# Mutating a minibinder against an XRE family transcriptional regulator

The target is an XRE family transcriptional regulator from the Terrabacteria group, possibly just one domain of it.

Target sequence: MNRFGEKLRMLRNQRGLTLRQLGGMLEVDHSYVARLEKGEKMPNVAMVLKISQIFDVSTDVLIKDELEVDDGAAKNY

Starting minibinder, 79 residues: SLMQRLTKKEQLKLIAQLDKAMKENDPKEAKRVYRKLVKVILEKGVDPNDPELYQKLMEAVLKFGDFMKRARAEAAAAQ

Backbone model:
Amino acid sequence: MNRFGEKLRMLRNQRGLTLRQLGGMLEVDHSYVARLEKGEKMPNVAMVLKISQIFDVSTDVLIKDELEVDDGAAKNY
Amino acid sequence: SLMQRLTKKEQLKLIAQLDKAMKENDPKEAKRVYRKLVKVILEKGVDPNDPELYQKLMEAVLKFGDFMKRARAEAAAAQ
Repeated sequence: MNRFGEKLRMLRNQRGLTLRQLGGMLEVDHSYVARLEKGEKMPNVAMVLKISQIFDVSTDVLIKDELEVDDGAAKNY
Repeated sequence: SLMQRLTKKEQLKLIAQLDKAMKENDPKEAKRVYRKLVKVILEKGVDPNDPELYQKLMEAVLKFGDFMKRARAEAAAAQ
């Protein structure tokens, strides 16, 4: 998952969230969120699942580099 | 700790149930078990000193994603 940080930044920006606001939602420091977005840290399984729930996107969209973040493309029912 | 060992046992049991549901090509049961597994991971966590468990959980998430992609494609082709 080389594009996880890019996708997380896109999802955060689409919601108008600051790094501190997203860090609060994930119960982590905002510097950890920044490192995830820069690709300096890889998320563990719990973090992937939590982000998937917050943004209502499938884990595949977050993990697989060939899938794109799109507001209508991967709705979970 | 005892709580971590019980949580690990529960997570491994749910992985086995999920694998079974996917092998039986039962998307409804697979989704039900997957949601239970996610709940346990998020509520009780994963032992950070157990890299093998981390790998098994990540593999289960990926396998379920692939399974659901195929299940949705099969449902679409049947319509």

The site combines hydrophobic target residues (Val45, Ala46, Leu49, Ile63) with polar and charged ones (Asn44, Lys50, Thr59, Asp60, Lys64). The binder meets it through helices 2 and 3. All structures and binding outcomes here are computed, not measured.

Every mutation is in the binder. Each variant is made from, and compared with, the running best, initially the starting design.

## p.Leu42Gln

Does p.Leu42Gln improve recognition of the target?

Prediction: No, recognition worsens greatly. Leu42, in binder helix 2, rests against target Ala46 and Lys50, whereas the variant has no reliable bound arrangement. A polar amide probably substitutes poorly for that hydrophobic packing.

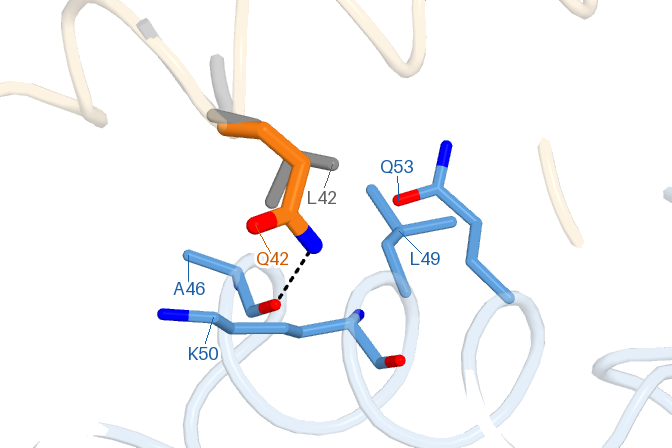
The p.Leu42Gln mutation, with the old side chain gray, the new one orange, and target Ala46, Leu49, Lys50 and Gln53 blue. Only one of the repeated predictions is pictured each time, with dashes for its possible hydrogen bonds; only those that persist from model to model count as bonds in the text.

## p.Tyr54Phe and p.Val61Tyr

Do p.Tyr54Phe and p.Val61Tyr together strengthen, weaken or preserve binding?

Prediction: They weaken it sharply. In binder helix 3, Tyr54 contacts target Asn44 and Val45, and Val61 contacts target Thr59. The variant cannot be placed confidently, and either the lost hydroxyl at 54 or the added bulk at 61 could be responsible.

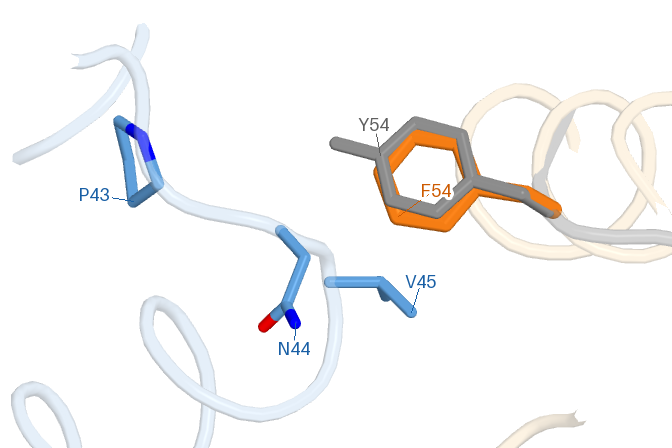
The p.Tyr54Phe mutation overlaid on the earlier pose, with target Pro43, Asn44 and Val45.

## p.Tyr34Phe and p.Gly65Asn

Up, down or flat: where does binding go with p.Tyr34Phe and p.Gly65Asn?

Prediction: Far down. Binder Tyr34 (helix 2) grazes target Leu49 and Thr59, while Gly65 (helix 3) grazes target Asp60. No convincing complex emerges afterward. Asparagine may crowd the interface, but neither mutation is tested alone.

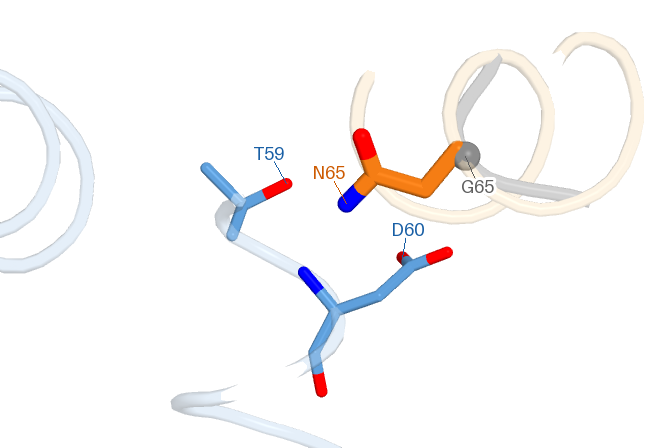
The p.Gly65Asn mutation overlaid on the earlier pose, with target Thr59 and Asp60.

## p.Tyr54Ile and p.Asp66Glu

Would dropping the variant with p.Tyr54Ile and p.Asp66Glu mean missing a better binder?

Prediction: No, binding declines. The pair removes the ring beside target Asn44 and Val45 and lengthens the helix 3 acid that forms a salt bridge with target Lys64. The new contacts are uncertain, and the two effects cannot be separated.

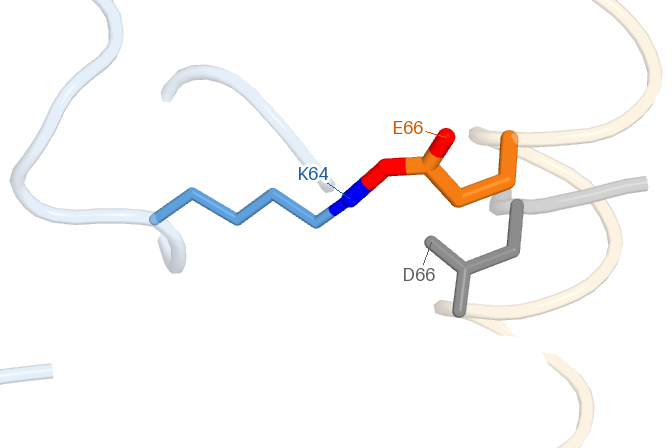
The p.Asp66Glu mutation beside target Lys64.

## p.Leu42Met

If p.Leu42Met were adopted, would it be worth keeping?

Prediction: No, binding declines. Methionine remains hydrophobic, yet no dependable pose replaces leucine's fit against target Ala46 and Lys50. This suggests that shape matters too, with a flexible, unbranched chain fitting less well.

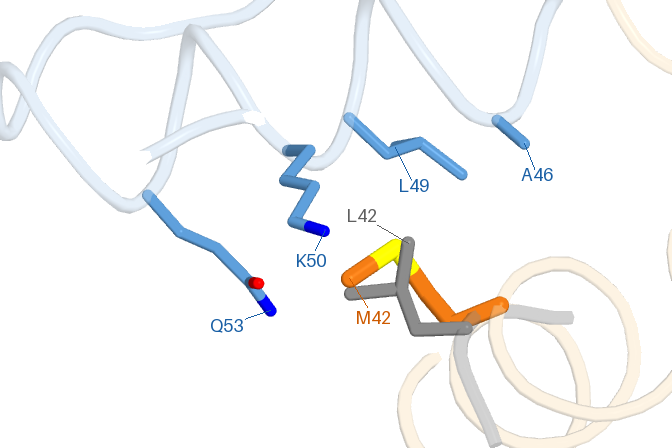
The p.Leu42Met mutation with target Ala46, Leu49, Lys50 and Gln53.

## p.Leu57Val

Does p.Leu57Val confer better recognition?

Prediction: No, recognition is much worse. Leu57, in binder helix 3, lies against target Val45, and the variant's placement is unresolved. Valine may be too short to reach, and its beta branching is less favorable in a helix.

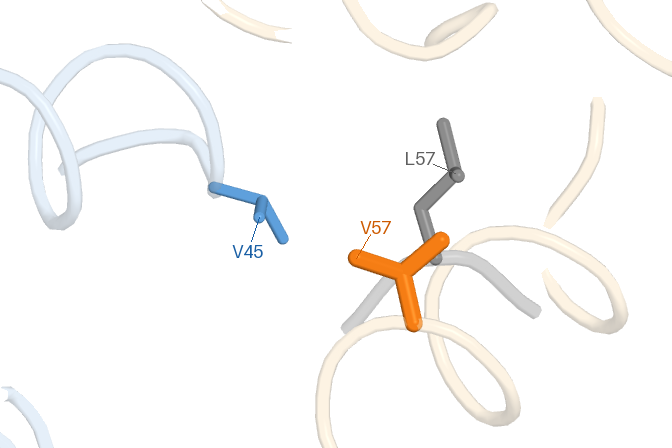
The p.Leu57Val mutation beside target Val45.

## p.Asp66Ala

Is p.Asp66Ala likely to strengthen, weaken or preserve binding?

Prediction: It weakens binding. Binder Asp66 pairs with target Lys64 but also sits near the like-charged target Asp60. Alanine can make neither interaction, and the pose becomes uncertain, so the attraction may outweigh the repulsion.

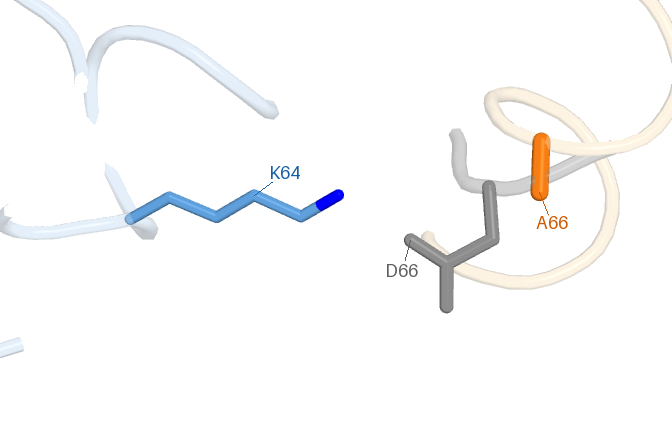
The p.Asp66Ala mutation beside target Lys64.

## p.Leu57Gln and p.Val61Phe

Is binding up, down or flat with p.Leu57Gln and p.Val61Phe?

Prediction: Down. The side chain facing target Val45 turns polar, and the one facing target Thr59 grows bulky. Either could disturb packing, but there is no trustworthy pose to show how.

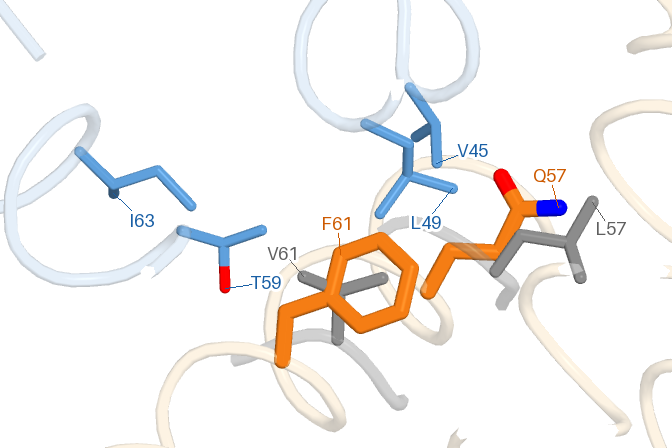
The p.Leu57Gln and p.Val61Phe mutations with target Val45, Leu49, Thr59 and Ile63.

## p.Tyr54Trp

Would leaving out p.Tyr54Trp mean overlooking a better binder?

Prediction: No, binding falls steeply. Tyrosine fits against target Asn44 and Val45, while the tryptophan variant finds no clear placement. An aromatic ring alone is apparently insufficient, and the larger indole may have an unsuitable shape.

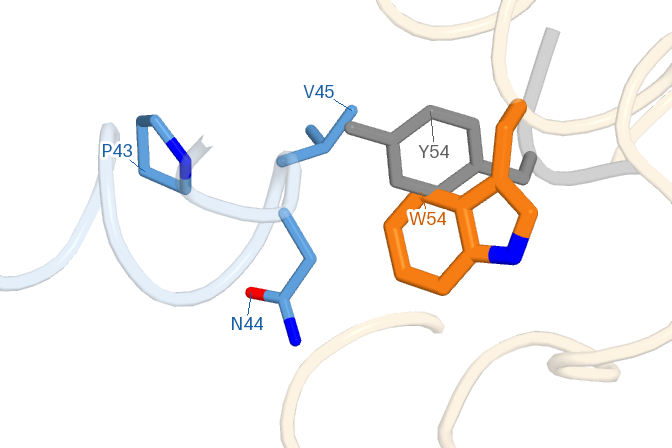
The p.Tyr54Trp mutation with target Pro43, Asn44 and Val45.

## p.Val33Ile and p.Leu42Ile

Would p.Val33Ile and p.Leu42Ile be worth adopting together?

Prediction: Yes, binding improves, and this variant becomes the running best. Position 33, in binder helix 2, has no persistent target contact before or after. Position 42 shifts from target Ala46 and Lys50 to Leu49, Lys50 and Gln53, and binder Arg35 gains a hydrogen bond to the backbone of target Tyr77. Isoleucine's branching may suit this surface, although the gain belongs to the pair.

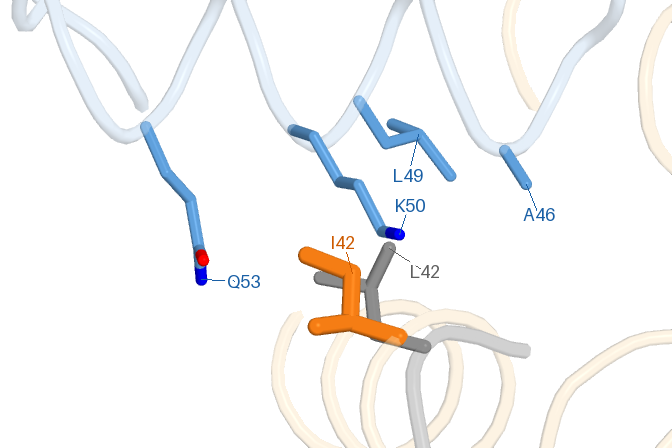
The p.Leu42Ile mutation with target Ala46, Leu49, Lys50 and Gln53.

## p.Ile41Val

Does p.Ile41Val improve recognition of the target?

Prediction: Yes, recognition improves, and the mutation is carried forward. Like isoleucine, valine at this helix 2 position contacts target Ala46 and Leu49. Binder Val38 gains packing against target Gln53, while binder Ile42 loses target Leu49. Trimming a carbon may let the helix settle more comfortably.

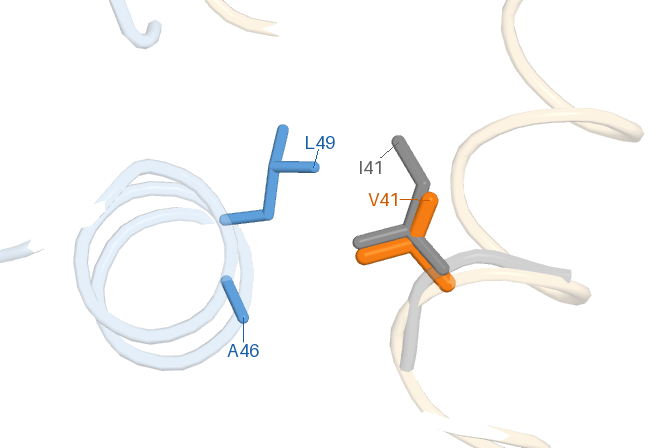
The p.Ile41Val mutation with target Ala46 and Leu49.

## p.Asp26Lys

Would you expect p.Asp26Lys to strengthen, weaken or preserve binding?

Prediction: It roughly preserves binding, and the running best stands. Neither side chain at this binder loop position steadily touches the target, which probably explains why reversing the charge matters so little.

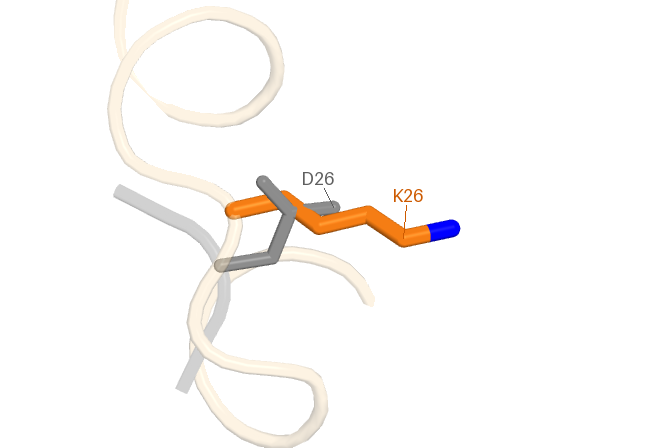
The p.Asp26Lys mutation, with no target residue close enough to draw.

## p.Lys63Arg

Up, down or flat: how does p.Lys63Arg affect binding?

Prediction: Up, giving a new running best. Both residues are positive, and neither makes a lasting target contact from this helix 3 position. Elsewhere, binder Tyr34 gains packing against target Tyr77, and binder Val61 loses a contact with target Leu49. The effect seems indirect, and the contacts do not explain how arginine produces it.

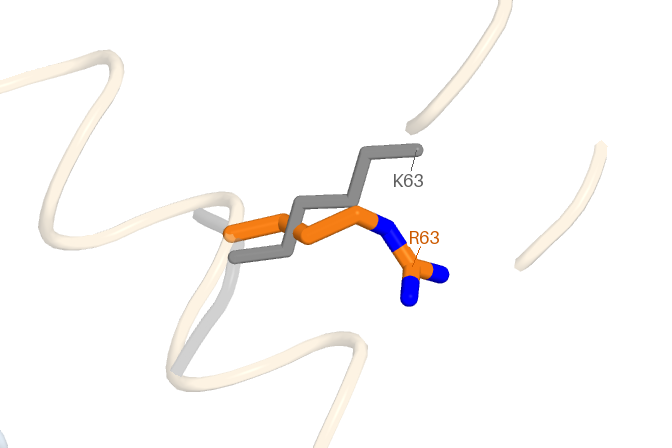
The p.Lys63Arg mutation, with no target residue near enough to show.

## p.Met68Leu

Would discarding p.Met68Leu mean missing a better binder?

Prediction: No, binding declines greatly. Met68, in binder helix 3, leans on target Tyr77, whereas leucine holds no steady contact. Binder Arg35 loses its hydrogen bond to Tyr77 and Val38 loses target Gln53, though Ile42 regains target Leu49. Methionine's reach may help hold the target's terminal tyrosine in place.

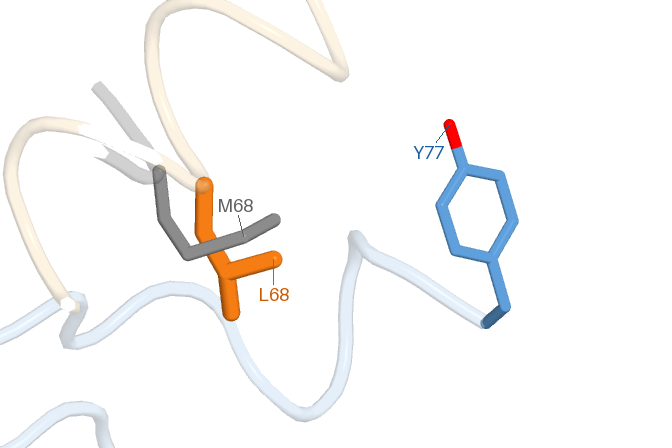
The p.Met68Leu mutation beside target Tyr77.

## p.Gly65Met

If p.Gly65Met were introduced, would it be worth keeping?

Prediction: No, binding drops sharply. In the running best, Gly65 just brushes target Asp60 and Tyr77, and with methionine the complex is poorly defined. Glycine's lack of a side chain may be what permits close approach.

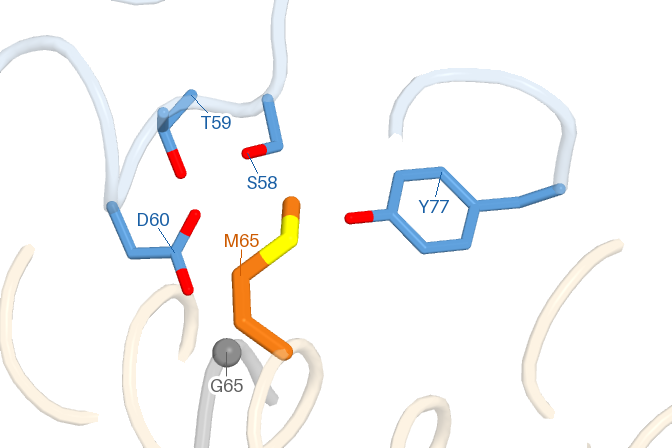
The p.Gly65Met mutation with target Ser58, Thr59, Asp60 and Tyr77.

## p.Phe64Val

Does p.Phe64Val confer better recognition?

Prediction: No, recognition is far worse. Both side chains touch target Tyr77 from helix 3, and binder Lys31 and Ile42 even gain contacts with target Tyr77 and Leu49, respectively. These contacts do not explain the loss, though valine may offer tyrosine less surface than an aromatic ring does.

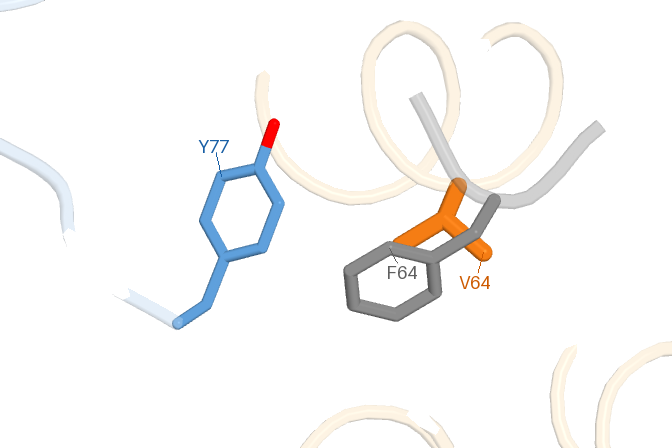
The p.Phe64Val mutation beside target Tyr77.

## p.Val38Pro and p.Leu57Asn

Do p.Val38Pro and p.Leu57Asn together strengthen, weaken or preserve binding?

Prediction: They weaken it greatly. Binder Val38 and Leu57 meet target Gln53 and Val45, respectively. Neither replacement keeps a stable contact, and the binder sits differently. Proline may distort helix 2, and short, polar asparagine may suit Val45 poorly, but their shares are unknown.

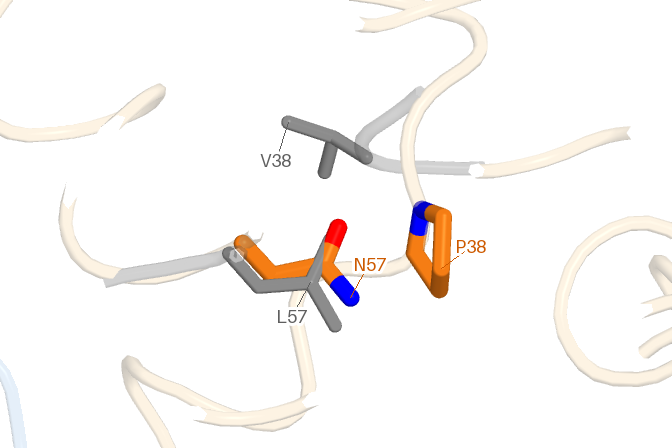
The p.Val38Pro and p.Leu57Asn mutations, with the old binder overlaid on the new pose and no target residue close enough to draw.

## p.Arg72Tyr

Is binding up, down or flat with p.Arg72Tyr?

Prediction: Down. Arginine and tyrosine both lie against target Tyr77 from binder helix 3, so the contacts leave the decline unexplained. Arginine's charge or flexibility may better suit the end of the target chain.

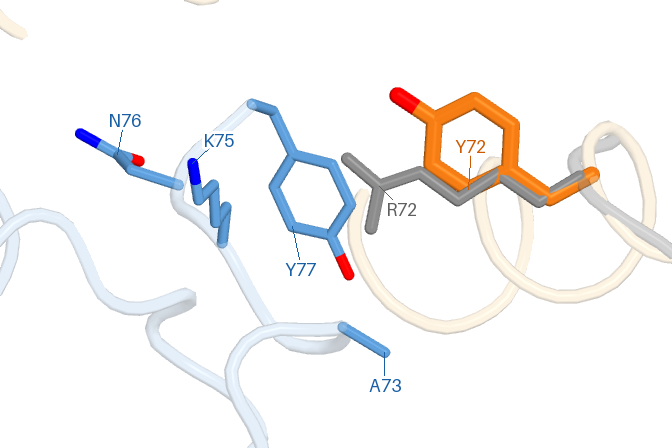
The p.Arg72Tyr mutation with target Ala73, Lys75, Asn76 and Tyr77.

## p.Gly65Lys

Would omitting p.Gly65Lys mean passing over a better binder?

Prediction: No, binding is much weaker. Glycine's light contact with target Asp60 and Tyr77 gives way to an unreliable pose. Lysine could in principle pair with Asp60, but, as with methionine, there seems to be too little room.

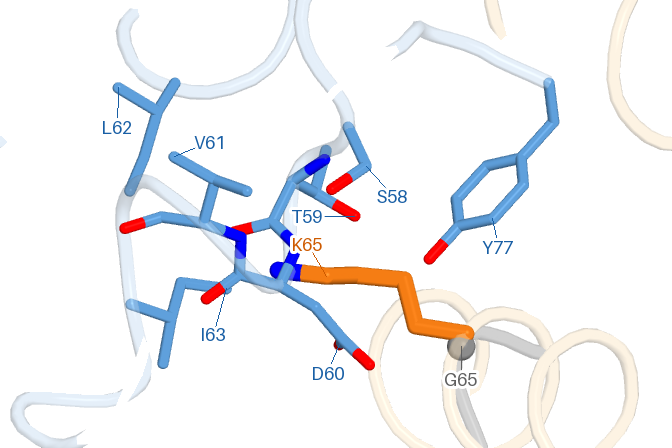
The p.Gly65Lys mutation overlaid on the earlier pose, with target residues including Thr59, Asp60, Ile63 and Tyr77.

## The overall best design

The best design carries p.Val33Ile, p.Ile41Val, p.Leu42Ile and p.Lys63Arg. It is predicted to bind far better than the start, and its interface is modelled with confidence.

Final sequence: SLMQRLTKKEQLKLIAQLDKAMKENDPKEAKRIYRKLVKVVIEKGVDPNDPELYQKLMEAVLRFGDFMKRARAEAAAAQ

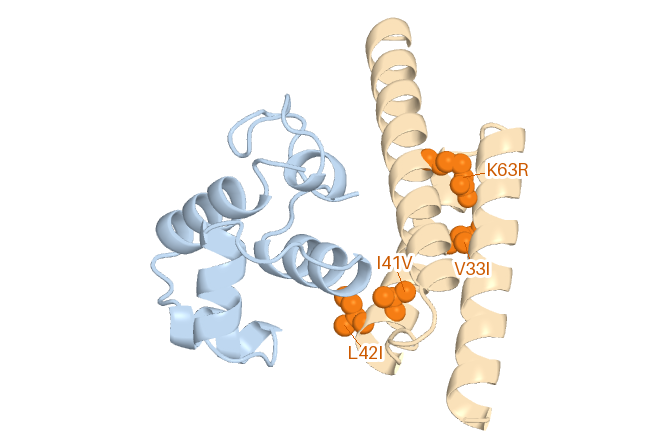
The final complex, with the target pale blue, the binder pale orange and the side chains that differ from the start as orange spheres.

## What this target wants from a binder

On binder helix 2, the predictions favor compact, branched hydrophobic residues: Val41 against target Ala46 and Leu49, Ile42 against Lys50 and Gln53, and Val38 against Gln53. Ile42 is tested only alongside Ile33, which, like the favored Arg63, has no steady target contact.

On helix 3, they favor keeping Tyr54, Leu57 and the Asp66 salt bridge to target Lys64. Binder Tyr54, Leu57 and Met58 cover target Val45, while Val61 and Leu62 supply hydrophobic packing against target Thr59 and Ile63. Met58 and Leu62 are never varied.

Target Tyr77 appears to be a further anchor. The binder surrounds it with aromatic Tyr34 and Phe64 and long, flexible Met68 and Arg72, and Arg35 hydrogen-bonds to its backbone.

The predictions argue against adding bulk at binder Gly65, shortening Leu57, Phe64 or Met68, enlarging Tyr54, placing glutamine or methionine at position 42, or replacing Asp66 with alanine or Arg72 with tyrosine.